Designing a minibinder against a Myxococcota PilZ domain

How can a small helical protein cover a patch of aromatic side chains while also satisfying the backbone groups, arginines and acidic residues around it? That is the problem posed by this site on a PilZ domain-containing protein from Myxococcota.

Target sequence: MADNRRTSTRHEVDIAARIKVGAEPEDCRIGNLSMGGAFMMMRRLPMGERVTVYFRLPTHDSEIEAVGTIRWSTDQGVGVQFDGLRARETWALGKYLESLPSAP

Starting binder, 86 residues: MSDEERYRRFQKAYDAGALEMMRINFAPEAEQTPEERAILAANARLYRAIAERRSLEEVREALKEFIEALKPVLSPEVIKKMEEAL

Co-folded model of the target and the binder:
Amino acid sequence: MADNRRTSTRHEVDIAARIKVGAEPEDCRIGNLSMGGAFMMMRRLPMGERVTVYFRLPTHDSEIEAVGTIRWSTDQGVGVQFDGLRARETWALGKYLESLPSAP
Amino acid sequence: MSDEERYRRFQKAYDAGALEMMRINFAPEAEQTPEERAILAANARLYRAIAERRSLEEVREALKEFIEALKPVLSPEVIKKMEEAL
């Protein structure tokens, strides 16, 4: 296929989430979501830290549990790159993102 | 300008670049391109240098490297803002 456009499209969202950095998960909000990661609106976290993000999509009953790594960290939030999602979670996330109006 | 003020300016420059990169949603690929790898390496180096309070010269050099890595990707306005911290 001649189409090699890299989508940098993000989907602005406001989803309640939790992020586990240590023993107990912390509450936060997802402000930007894609198949490969999320912008978590919260305090700064250490670069490279391995985390688990828990969130529930409006279109799906079960909570998604996504393991990832902190790739960006600012005083306004952190960017998590998902290591990979299970097939069911990938499907659910894909369906949700396809339903959003920002998809080209 | 005090050392603390200099670290604050470096941190602010890092945050400006990182926030804009998060807007782009630097998506993972099966293989990272050399450009993507360089961006992530520069990002980690600068973040660590600031967090560990490494010498101001080391932090400044890390910021230069980060800015150069981001120039092909970010708008000239964001780049210019980050450069003000040097």
């Amino acid at each position: 296929m001649a189409d090699n456009r890299r989508t940098s499209t993000r989907h602005e969202v406001d989803i309640a989430a939790r992020i586990k950095v240590g023993a107990e998960p912390e509450d936060c909000r997802i402000g930007n979501l894609s198949m490969g990661g999320a912008f978590m609106m919260m305090r700064r976290l250490p670069m490279g830290e391995r985390v688990t993000v828990y969130f529930r999509l409006p279109t799906h009953d079960s909570e998604i549990e996504a393991v990832g790594t902190i790739r960006w960290s600012t005083d306004q939030g952190v960017g998590v790159q998902f290591d990979g999602l299970r097939a069911r979670e990938t499907w659910a996330l894909g369906k949700y993102l396809e339903s959003l109006p920002s998809a080209p | 300008m005090s050392d603390e003020e200099r670290y604050r300016r470096f941190q602010k420059a890092y945050d400006a670049g990182a926030l804009e990169m998060m807007r782009i949603n630097f998506a993972p690929e099966a293989e990272q391109t050399p450009e993507e790898r360089a961006i992530l390496a520069a990002n980690a180096r600068l973040y660590r240098a600031i967090a560990e309070r490494r010498s101001l010269e080391e932090v400044r050099e890390a910021l230069k490297e980060f800015i150069e890595a981001l120039k092909p990707v970010l708008s000239p306005e964001v780049i210019k803002k980050m450069e003000e911290a040097l």

All structures and outcomes here come from computational prediction, with no laboratory measurement behind them.

Initially, the binder's first two helices lie against target strands bearing Phe39 and Trp72, and its connecting loop approaches target Arg6 and Arg10. Each round alters the parent sequence, meaning the best design so far. Residues belong to the binder unless identified as the target's.

Round 1. What happens with Glu36→Lys in helix 2 and Phe66→Tyr in helix 3? Result: Predicted affinity is about the same, so the parent sequence stays. The salt bridge from position 36 to target Arg6 disappears, Tyr66 only grazes target Trp72, and Ile39 loses contact with that ring. These contacts appear dispensable here.

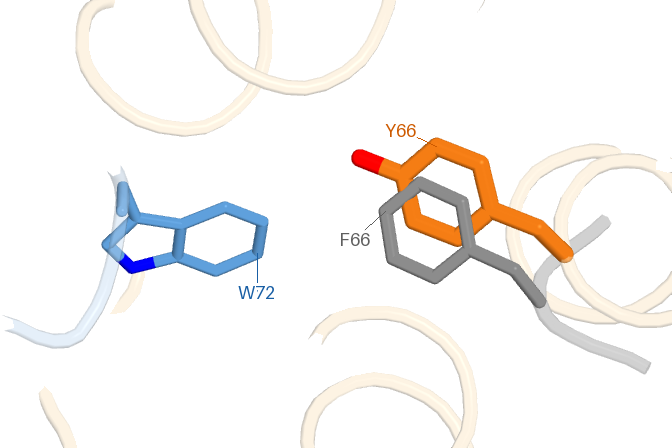
Phe66→Tyr beside target Trp72, with the old side chain gray, the new one orange and target residues blue. Each close-up shows one of several predicted models, with close polar atoms joined by dashes; the text follows the consensus of the predictions, so the two can differ.

Round 2. How does Asn43→Glu in helix 2 fare? Result: It is predicted to destabilize the complex severely. Asn43 hydrogen-bonds to the backbone of target Arg71 and rests against target Trp72. Glutamate lacks the amide's hydrogen-bond donor, a possible cause, but the variant cannot be placed reliably.

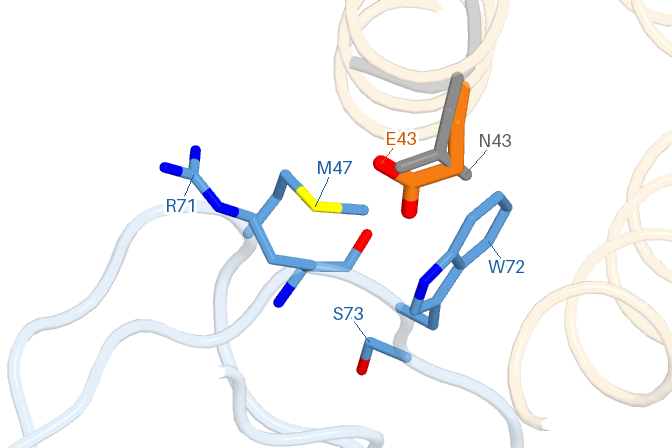
Asn43→Glu, overlaid on the parent's pose, near target Arg71 and Trp72.

Round 3. What about Arg23→Trp in helix 1 with Asn25→Ser in the loop? Result: Little change in affinity is expected, and neither is kept. The binder shifts, with Trp23 against target Arg10, while position 25 trades target Arg10 and Ser34 for target Arg71, Trp72 and Gln81. Gains and losses may cancel.

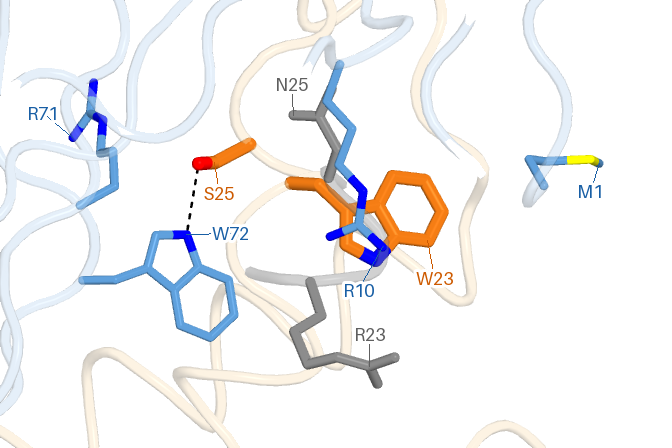
Arg23→Trp and Asn25→Ser, with the parent superimposed, near target Arg10, Arg71 and Trp72.

Round 4. What does Tyr47→Val do in helix 2? Result: This replacement is expected to reduce affinity. Tyrosine touches target Arg44, Met47 and Ser73 and hydrogen-bonds to the backbone of target Leu45. Valine retains only target Met47, probably because it lacks both the reach and the hydroxyl.

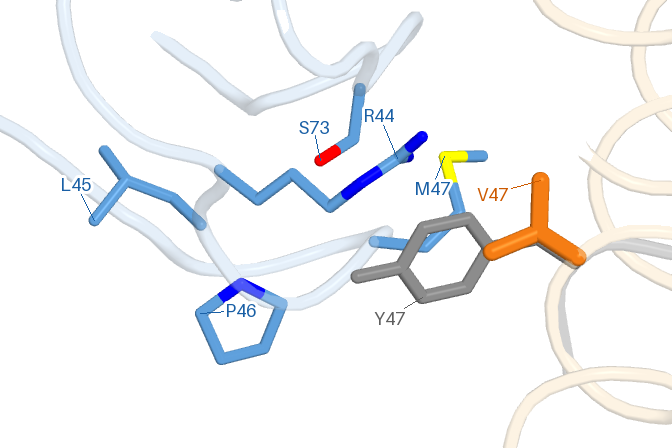
Tyr47→Val with target Arg44, Leu45, Met47 and Ser73.

Round 5. How does the interface respond to Asn43→Lys? Result: The variant is expected to be a weaker binder. Lysine keeps asparagine's partners and adds target Met47, but Tyr14 loses its hydrogen bond to target Ser73, and Met22 and Ile39 lose some packing. Together with round 2, this suggests that long, charged side chains fit poorly here.

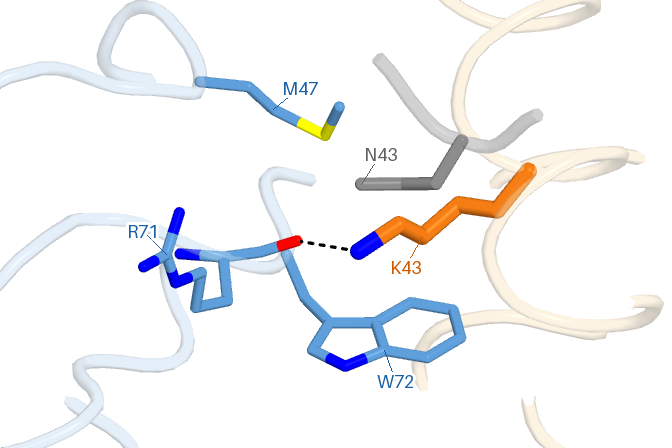
Asn43→Lys beside target Met47, Arg71 and Trp72.

Round 6. What follows from Tyr14→Phe in helix 1? Result: A large loss of affinity is predicted. Without the hydroxyl, the hydrogen bond to the backbone of target Ser73 is gone, and the ring meets target Trp72 in a different binding pose. The hydroxyl may help set the binder's orientation.

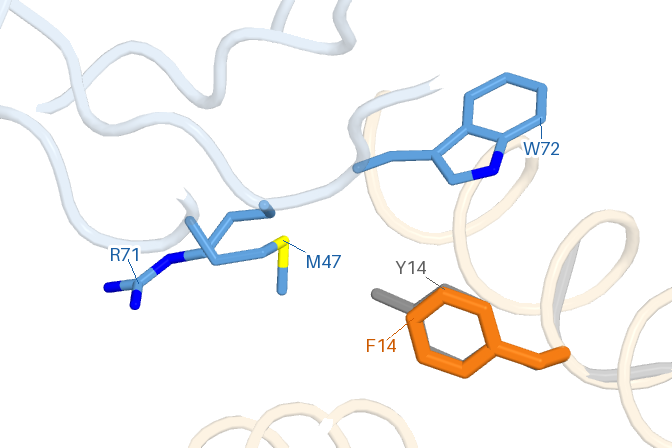
Tyr14→Phe, with the parent superimposed, near target Met47, Arg71 and Trp72.

Round 7. What is the effect of Met22→Trp in helix 1? Result: It is expected to hurt badly. Methionine nestles among target Phe39, Trp72, Val78 and Gly79. Tryptophan, presumably too bulky for that space, lies against target Arg10 and Asn32 instead, and Asn25 loses its hydrogen bond to target Ser34.

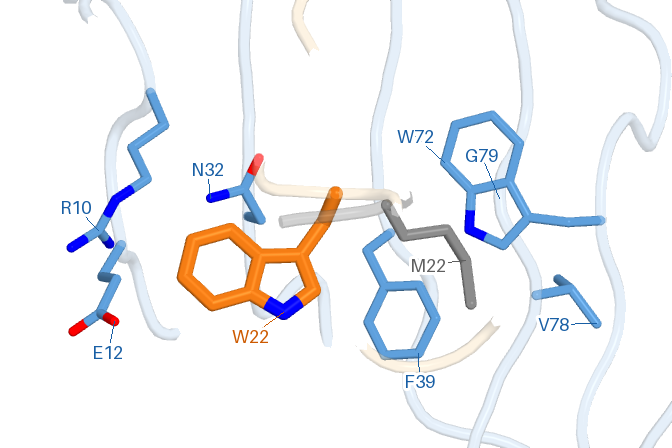
Met22→Trp among target Arg10, Asn32, Phe39 and Trp72.

Round 8. How does Phe26→Leu in the loop compare? Result: Predicted stability barely moves, and Phe26 stays. Leucine still contacts target Trp72, so an aromatic ring seems unnecessary for this. Pro28 parts from target Gln81, and Glu36 from target Arg6, at no evident cost.

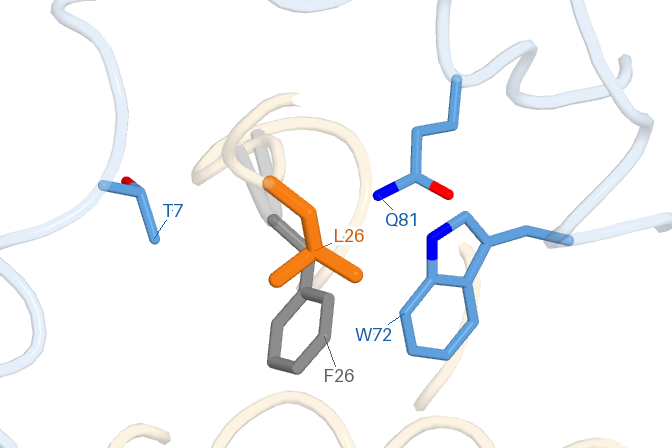
Phe26→Leu near target Thr7, Trp72 and Gln81.

Round 9. What does Asn25→Asp do in the loop? Result: It is expected to enhance affinity and enters the parent sequence. Aspartate keeps the contacts with target Arg10 and Ser34, adding a salt bridge to that arginine and a hydrogen bond to target Ser8. A negative charge with no extra bulk likely suits this basic, polar spot. Elsewhere, Arg23 pairs with target Glu12, while Glu36 loses its salt bridge.

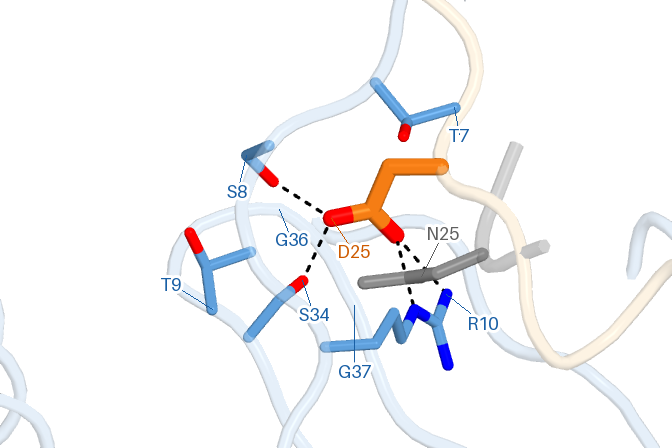
Asn25→Asp with target Ser8, Arg10 and Ser34.

Round 10. How does Tyr14→Leu fare? Result: Weaker binding is predicted. Leucine finds no lasting partner, Met22 loses target Thr74, and Tyr47 loses target Ser73. Tyr14 only brushes the target in this parent, so it may also matter by supporting its neighbours.

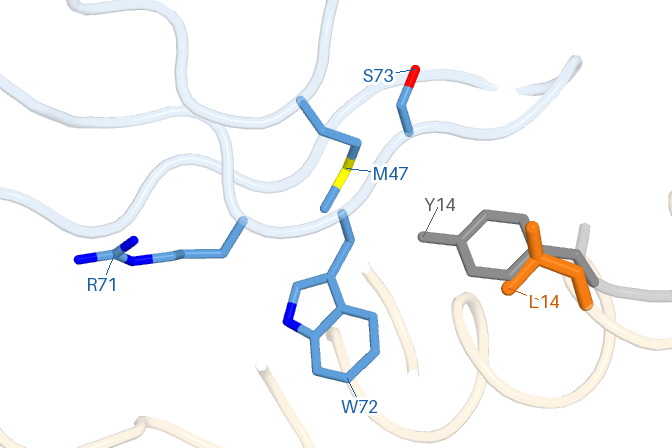
Tyr14→Leu near target Met47, Trp72 and Ser73.

Round 11. What happens with Gln11→Trp in helix 1? Result: The replacement is predicted to stabilize the complex and is carried forward. Both side chains lie against target Arg44, so no new partner explains the gain. A broad indole ring may cover the arginine better, perhaps through a cation–π interaction.

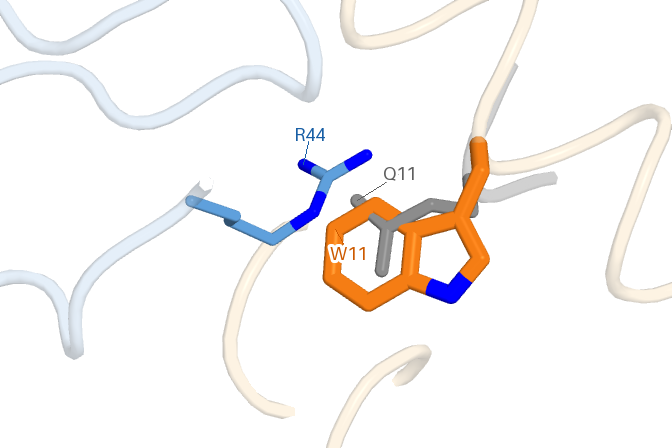
Gln11→Trp beside target Arg44.

Round 12. What comes of Arg23→Glu in helix 1? Result: The variant is expected to be a much weaker binder. In this parent, arginine only skims target Arg10 and Asn32, but glutamate puts a negative charge near target Glu12. Repulsion is a plausible cause, since neutral tryptophan is tolerated in round 3's pair.

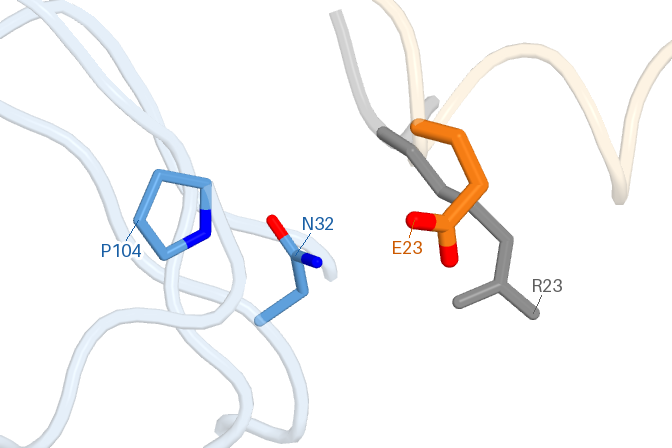
Arg23→Glu with target Asn32 and Pro104.

Round 13. What about Leu19→Pro in helix 1? Result: This is expected to reduce affinity sharply. Of leucine's target partners, Phe39, Thr74 and Gln76, proline keeps only the last. Ala18 and Met22 also leave target Trp72, and Tyr14 loses its hydrogen bond, consistent with proline distorting the helix.

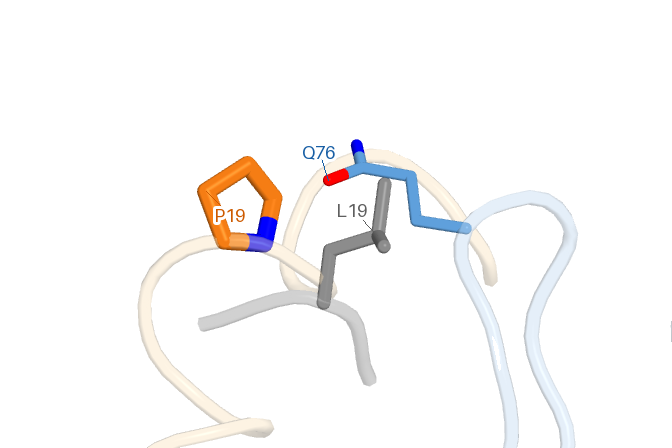
Leu19→Pro, with the parent superimposed, beside target Gln76.

Round 14. How do Met22→Trp and Phe66→Leu behave together? Result: They are predicted to destabilize the complex greatly. Both original residues touch target Trp72, but the variant's placement is too uncertain to interpret. Round 7 suggests that Trp22 could account for the loss, while the effect of Leu66 is unknown.

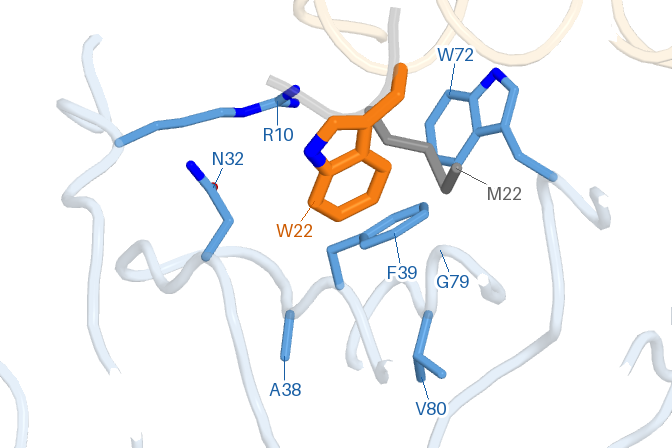
Met22→Trp near target Arg10, Asn32, Phe39 and Trp72.

Round 15. What follows from Ala27→Pro in the loop with Leu40→Met in helix 2? Result: The pair is expected to help, and both join the parent sequence. Pro27 preserves a backbone hydrogen bond to target Gln81, and Met40 touches target Arg71 as well as Trp72. Proline may stiffen the loop and methionine may fit more closely, but neither is tested alone.

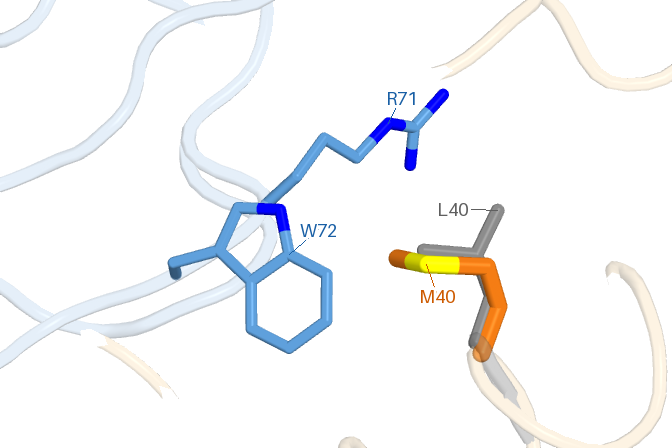
Leu40→Met beside target Arg71 and Trp72.

Round 16. What is the effect of Met22→Gln? Result: Affinity is expected to hold roughly steady, and Met22 stays. Glutamine keeps target Phe39 and Trp72 and hydrogen-bonds to target Asn32, although it loses target Val78 and Gly79. A slender, flexible shape may matter more here than strict hydrophobicity.

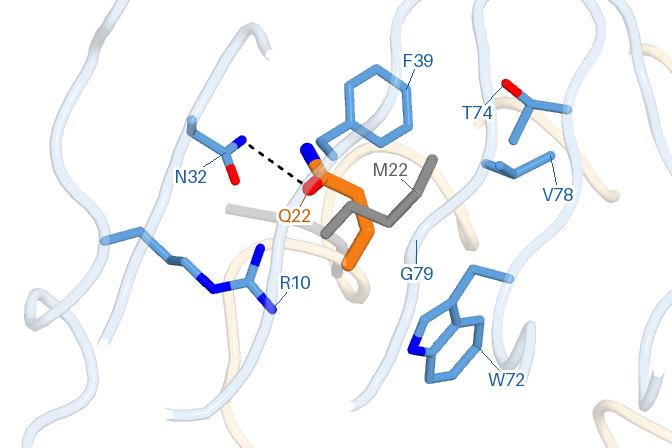
Met22→Gln among target Asn32, Phe39, Trp72 and Val78.

Round 17. How does Tyr47→Asp compare? Result: It is expected to hurt binding. Like valine, aspartate touches only target Met47, giving up target Ser73 and the backbone of target Leu45. Tyr14 also loses its hydrogen bond. Polarity apparently cannot substitute for tyrosine's reach.

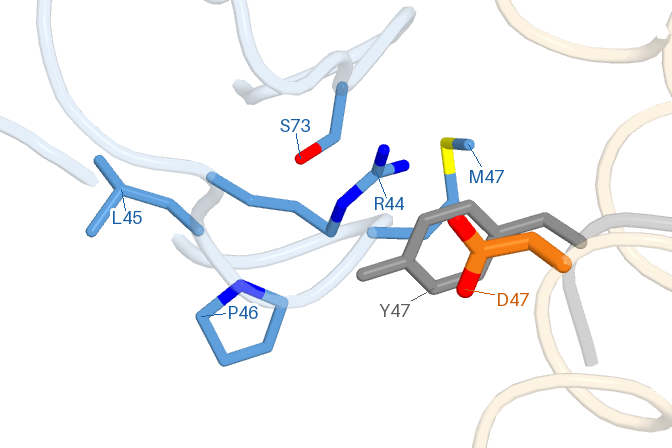
Tyr47→Asp with target Leu45, Met47 and Ser73.

Round 18. What happens with Ile24→Tyr in the loop and Glu36→Asp in helix 2? Result: The predicted effect is neutral, so neither is adopted. Both positions keep their contacts with target Arg6. Tyr24 adds target Asn4, a gain perhaps offset by the loss of Arg23's salt bridge to target Glu12.

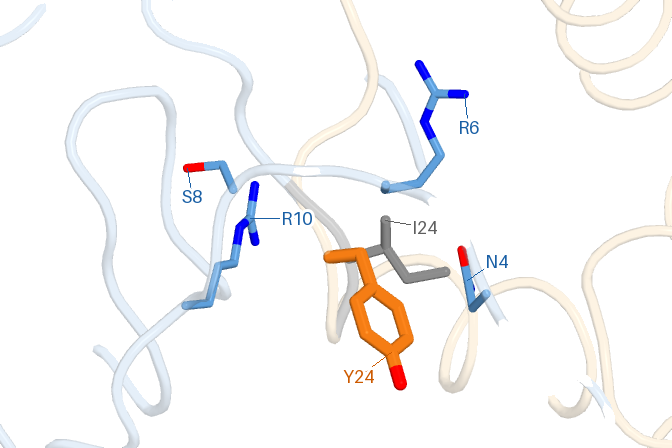
Ile24→Tyr near target Asn4 and Arg6.

Round 19. What does Phe26→Tyr do? Result: The variant is expected to bind about as well as the parent sequence, which is retained. Its backbone still hydrogen-bonds to target Gln81, while the ring leaves target Arg6 and Ile39 gains target Trp72. As with leucine, side-chain identity seems to matter little.

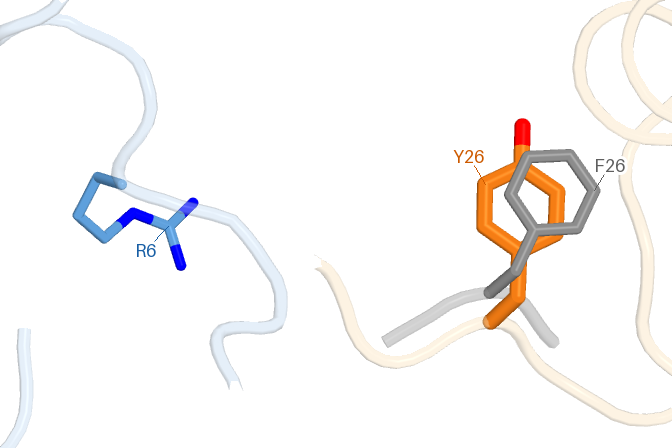
Phe26→Tyr beside target Arg6.

The best design comes from round 15 and carries Gln11→Trp, Asn25→Asp, Ala27→Pro and Leu40→Met. It is expected to be a much stronger binder than the starting design, and its interface is modelled with confidence.

Final sequence: MSDEERYRRFWKAYDAGALEMMRIDFPPEAEQTPEERAIMAANARLYRAIAERRSLEEVREALKEFIEALKPVLSPEVIKKMEEAL

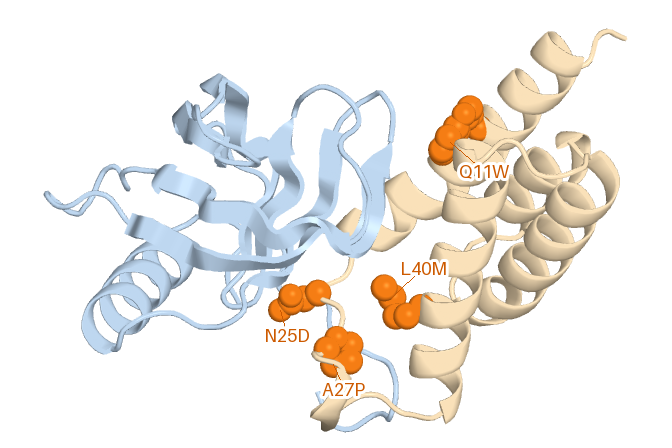
The final complex, with the target pale blue, the binder pale orange and side chains that differ from the start as orange spheres.

What does this target want from a binder? The predictions favor a close-fitting, largely nonpolar surface over target Phe39 and Trp72, supplied by Ala18, Leu19, Met21 and a slender residue at 22, either methionine or glutamine. Beside it, they favor Tyr14, Asn43 and Tyr47, whose side chains reach the target's backbone to form hydrogen bonds. At the rim, they favor tryptophan at 11 against target Arg44, aspartate at 25 against target Arg10, and Pro27 together with Met40. Positions 24, 26 and 36 appear tolerant of the replacements tried. The predictions argue against bulk at 22, proline at 19, negative charge at 23, long charged residues at 43, and trimming the tyrosine at 14 or 47.